The target was a copper chaperone from Betaproteobacteria.

Target sequence: MITLSVEKVKCGGCAANVKQAVLAKDPQAQVQVDVANKQVEIDSRLDGHTLATIVSQAGYPATLQA

Starting antibody Fv, numbered sequentially along each chain: VH: QVQLVQSGAEVKKPGASVKVSCKGSGYTFTRYSMHWVRQAPGQRLEWIGEIAPRFGSAKYNQKFKGRVTLTVDISASTAYMELSSLRSEDTAVYYCARLNTNGVYEELDIWGQGTLVTVSS VL: DVVMTQSPLSLPVTPGEPASISCRSSQSVYVPYVGYSLNWYLQKPGQSPQLLIYGASKRASGVPDRFSGSGSGTDFTLKISRVEAEDVGVYYCMQAVDSVYTFGQGTKVEIK

All structures and binding effects described here were predicted, and none were measured.

The first candidate, VH R54->S, left predicted affinity about unchanged, and the starting sequence remained the working design. In CDR-H2, arginine had packed against target E41 and formed a salt bridge with it, whereas serine offered a hydrogen bond. A few contacts were lost elsewhere, but new hydrogen bonds from CDR-H3 to the target backbone may have compensated.

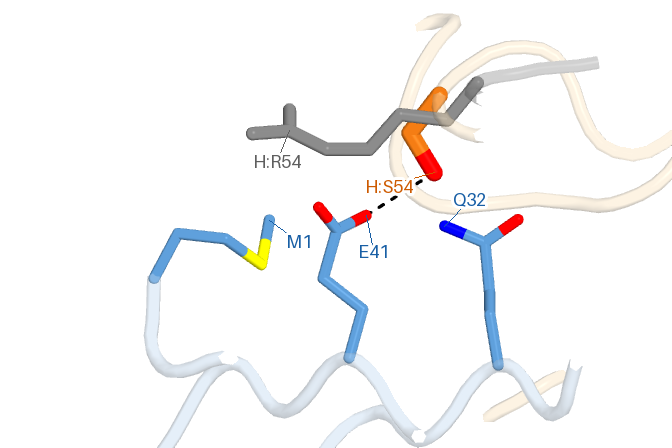
VH R54->S near target Q32 and E41, with the old side chain gray, the new one orange and target residues blue. These views use one predicted model apiece and draw its polar contacts as dashes; the text goes by what most predictions agree on, which may be fewer bonds.

At the same position, VH R54->Y was predicted to weaken binding. The variant could not be placed reliably, so its contacts were unknown. Since serine had been tolerated, a poor fit of the rigid ring beside target E41 seemed a likelier cause than the loss of charge.

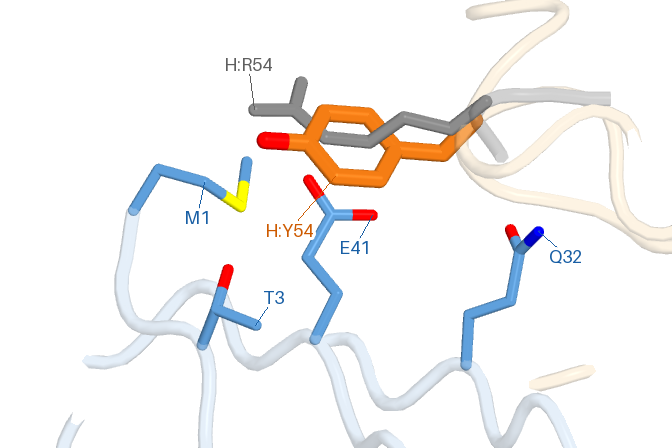
VH R54->Y beside target T3, Q32 and E41.

With VH F55->Y, the modelled interface deteriorated sharply. This CDR-H2 phenylalanine had rested against target D34 and E41, and no dependable binding arrangement emerged for tyrosine. The added hydroxyl may have lacked room or been costly to bury.

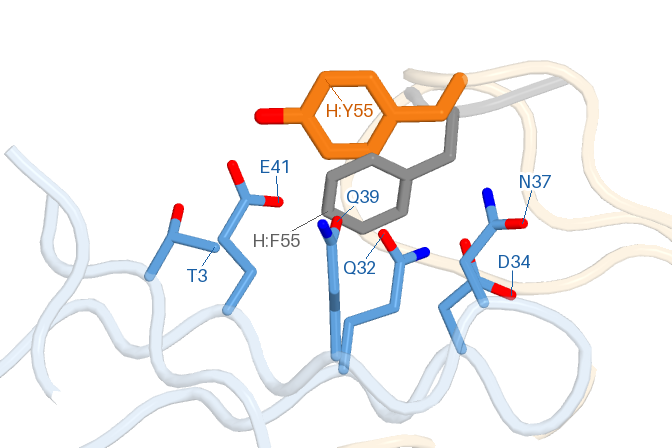
VH F55->Y, overlaid on the working design's pose, near target D34, Q39 and E41.

VH R31->S came out far behind in the prediction. From CDR-H1, arginine had made a hydrogen bond to target Q30 and a salt bridge with D43. The variant's placement was uncertain, but a short, neutral serine probably could not supply those interactions.

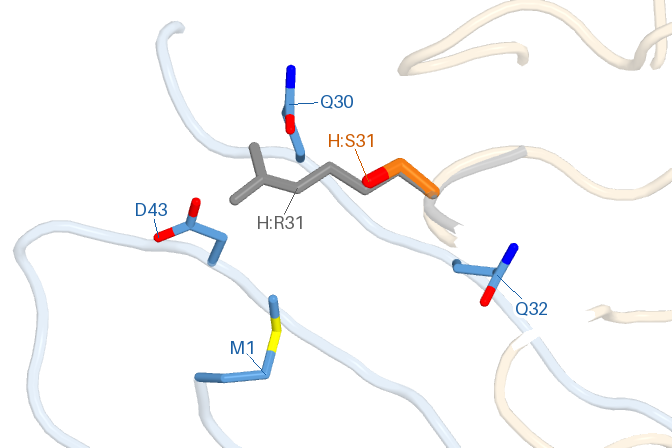
VH R31->S, overlaid on the working design's pose, near target Q30 and D43.

For VL S99->G, predicted affinity decreased. The CDR-L3 serine had only grazed target K10 and C11, and the variant gave no reliable pose, so contacts did not explain the result. Glycine may have made the loop too flexible.

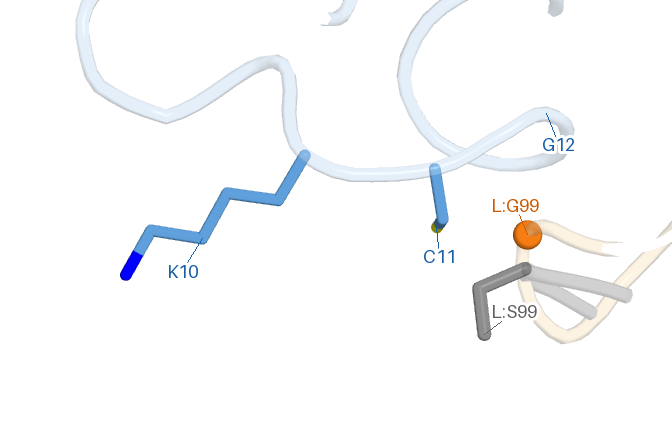
VL S99->G beside target K10, C11 and G12.

VL Y33->N came out about level in the prediction and was not kept. In CDR-L1, tyrosine had brushed target Q20, and asparagine lay just within reach of N17 and Q20. The pose shifted: VH R54 took over the salt bridge to target D43 from VH R31, and CDR-H1 lost hydrogen bonds to Q30 and Q32 while gaining one to the Q28 backbone. These exchanges apparently balanced out.

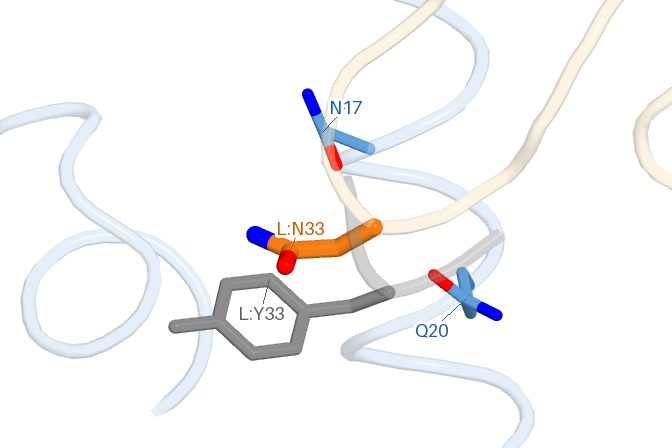
VL Y33->N with target N17 and Q20.

VH T101->L was predicted to destabilize the complex greatly. This CDR-H3 threonine had sat against Q30 and V31 on a target strand. Leucine could not be positioned with confidence, and may have been too large for a spot suited to a compact, partly polar side chain.

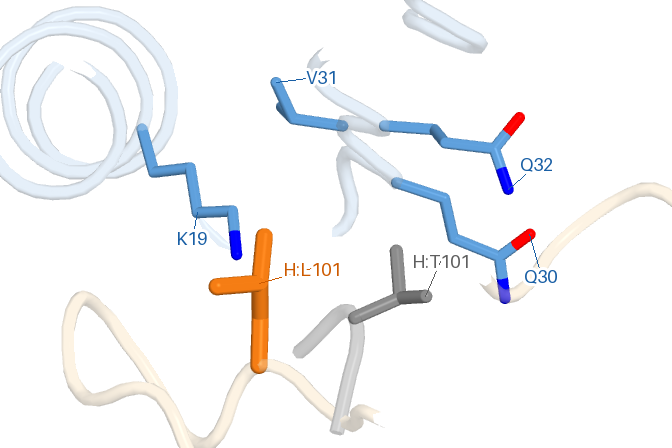
VH T101->L, overlaid on the working design's pose, near target K19, Q30 and V31.

The next candidate combined VL V31->M/V97->L, and the modelled interface deteriorated. VL V31 had lain against G13 in the target helix, while VL V97 shared a backbone hydrogen bond with that glycine. Longer side chains might have obstructed this close approach, although the new pose was unreliable and neither replacement was tested alone.

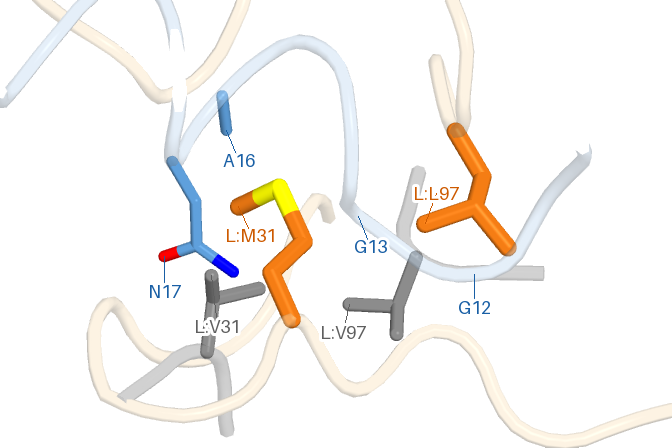
VL V31->M/V97->L near target G12, G13, A16 and N17.

VL Y33->Q was predicted to strengthen binding and entered the working design. Like tyrosine, glutamine made only marginal contact with target Q20. Elsewhere, VH F55 gained packing against target Q32, while packing against V35 and G12 was lost. These contacts did not clearly explain the gain, or why asparagine had not produced it.

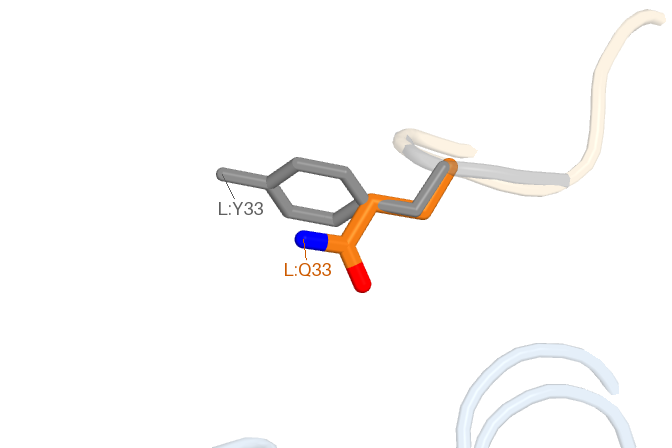
VL Y33->Q, with no target residue close enough to be drawn.

On this background, VH N102->L made predicted affinity decrease steeply. The CDR-H3 asparagine had lightly touched target L23, A29, Q30 and V31, and leucine yielded no trustworthy pose. Such faint contacts did not account for so large an effect, though asparagine may have supported the loop's shape.

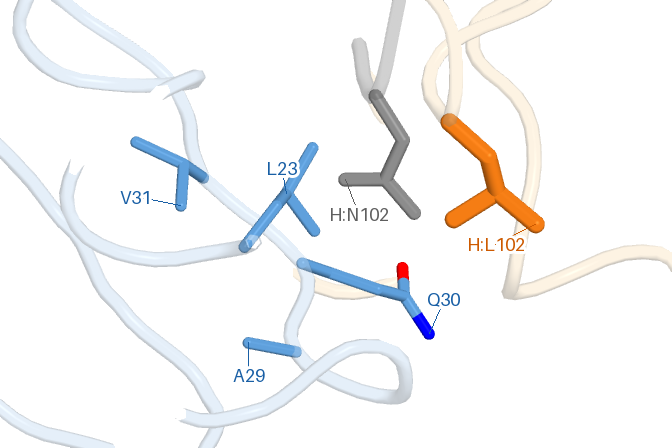
VH N102->L among target L23, A29, Q30 and V31.

VL V34->N was predicted to weaken binding greatly. In CDR-L1, valine had packed against A16 and Q20 of the target helix. Where asparagine would sit remained unclear, but a polar amide was probably a poor partner for the alanine methyl group and the nonpolar stem of the glutamine.

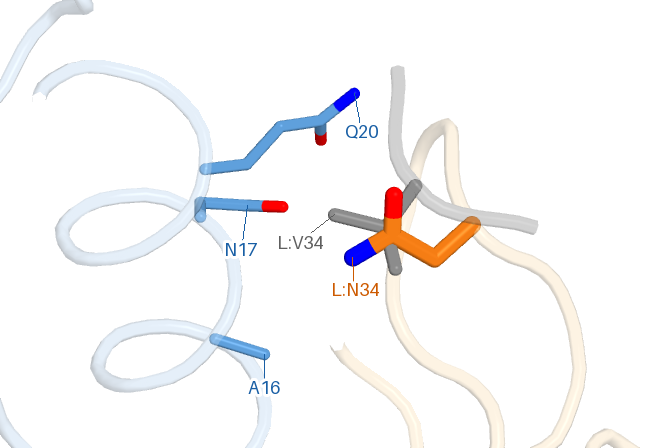
VL V34->N facing target A16, N17 and Q20.

With VH S33->N, the modelled interface improved, and the replacement was carried forward alongside VL Q33. The CDR-H1 serine had scarcely reached target Q32, whereas asparagine hydrogen-bonded to Q32 and to the backbone of target V33. Its longer reach and its ability to both donate and accept hydrogen bonds likely suited this strand. Packing against target V35 and G12 also returned, while that between VH F55 and Q32 was lost.

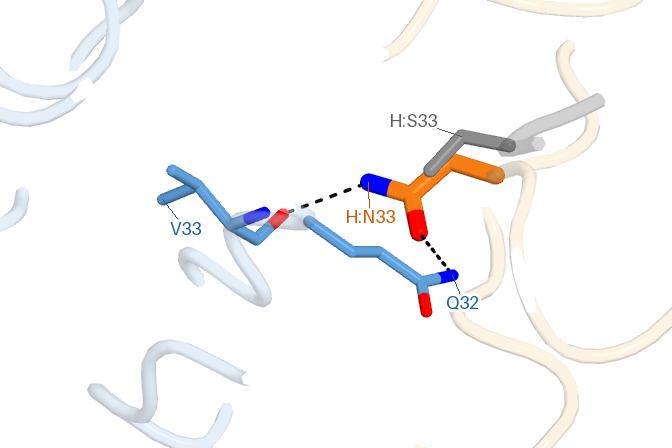
VH S33->N beside target Q32 and V33.

The pair VH K59->F/VL S99->E came out far ahead in the prediction, and both joined the working design. In CDR-H2, phenylalanine packed against target V35 as lysine had, plausibly giving it a better hydrophobic partner. In CDR-L3, glutamate packed against target C11, which serine had only skimmed. Because the replacements arrived together, the gain could not be assigned to either.

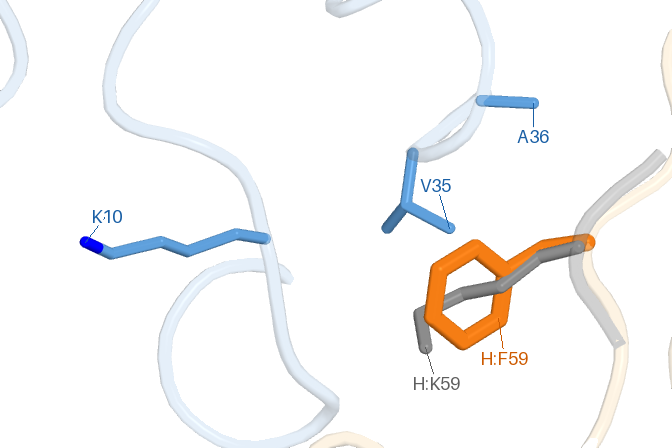
VH K59->F near target K10, V35 and A36.

VH N102->S was predicted to destabilize the complex. Serine kept faint contacts with target L23 and Q30 but not A29, and the backbone of neighbouring VH G103 lost its hydrogen bond to target K19. Together with the leucine result, this suggested that asparagine held CDR-H3 in a useful shape, which polarity alone did not preserve.

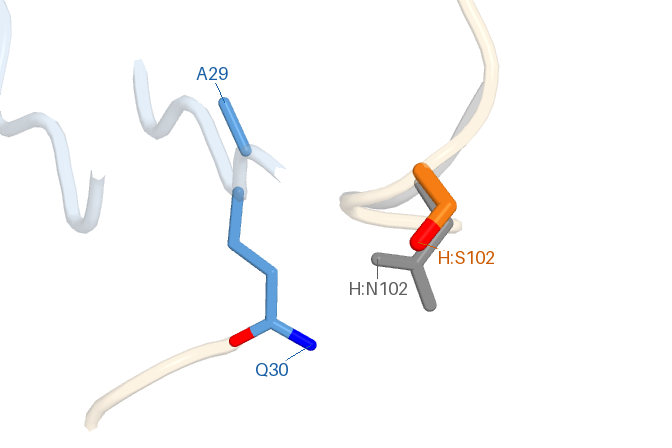
VH N102->S next to target A29 and Q30.

For VH S57->A/N102->R, predicted affinity decreased sharply. Alanine lacked the hydroxyl through which the CDR-H2 serine had hydrogen-bonded to target D34 and N37, and arginine only brushed the target around Q28 to Q30 and L23. Hydrogen bonds from VH G103 to target K19 and from VH R31 to Q30 also disappeared, and new contacts elsewhere apparently did not compensate. Either replacement, or both, could have been responsible.

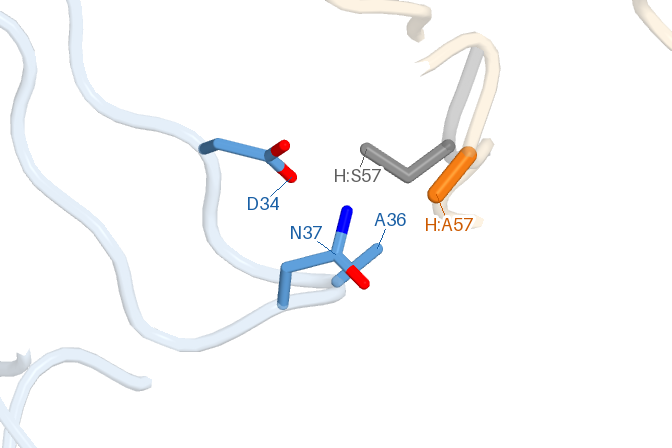
VH S57->A near target D34, A36 and N37.

The best design overall carried VH S33->N/K59->F and VL Y33->Q/S99->E. It came out far ahead of the start in the prediction, with a confidently modelled interface.

Final sequence: VH: QVQLVQSGAEVKKPGASVKVSCKGSGYTFTRYNMHWVRQAPGQRLEWIGEIAPRFGSAFYNQKFKGRVTLTVDISASTAYMELSSLRSEDTAVYYCARLNTNGVYEELDIWGQGTLVTVSS VL: DVVMTQSPLSLPVTPGEPASISCRSSQSVYVPQVGYSLNWYLQKPGQSPQLLIYGASKRASGVPDRFSGSGSGTDFTLKISRVEAEDVGVYYCMQAVDEVYTFGQGTKVEIK

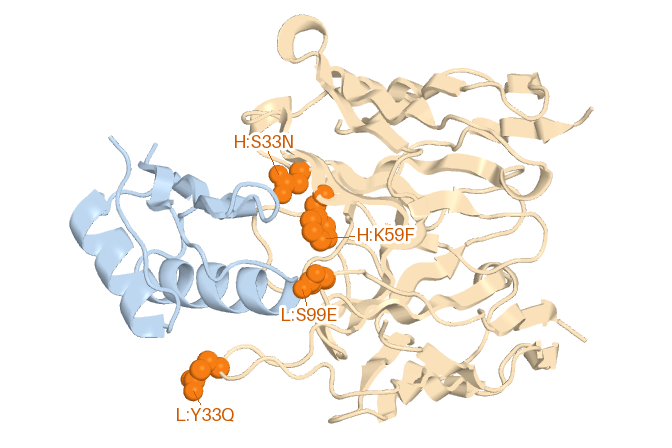
The final complex, with the target pale blue, the binder pale orange and side chains that differ from the start as orange spheres.

Along the target's strands, the predictions favored polar partners of suitable reach: arginine at VH 31 for Q30 and D43, asparagine at VH 33 for Q32 and the V33 backbone, and probably serine at VH 57 for D34 and nearby N37. Arginine or serine served at VH 54, opposite E41. Packing came from VH F55 against D34 and E41, and from compact VH T101 against Q30.

At the target helix, the favored design kept small hydrophobic valines at VL 31 and 34, backbone hydrogen bonds from CDR-L3 to G12 and G13, and an acidic VH E106 paired with K19. VH F59 on target V35 and VL E99 on target C11 were favored as a pair, and VL Q33 and VH N102 were preferred despite little direct contact. The predictions argued against tyrosine at VH 54 or 55, serine at VH 31 or 102, leucine at VH 101 or 102, asparagine at VL 34, glycine at VL 99, and enlarging VL 31 and 97 together.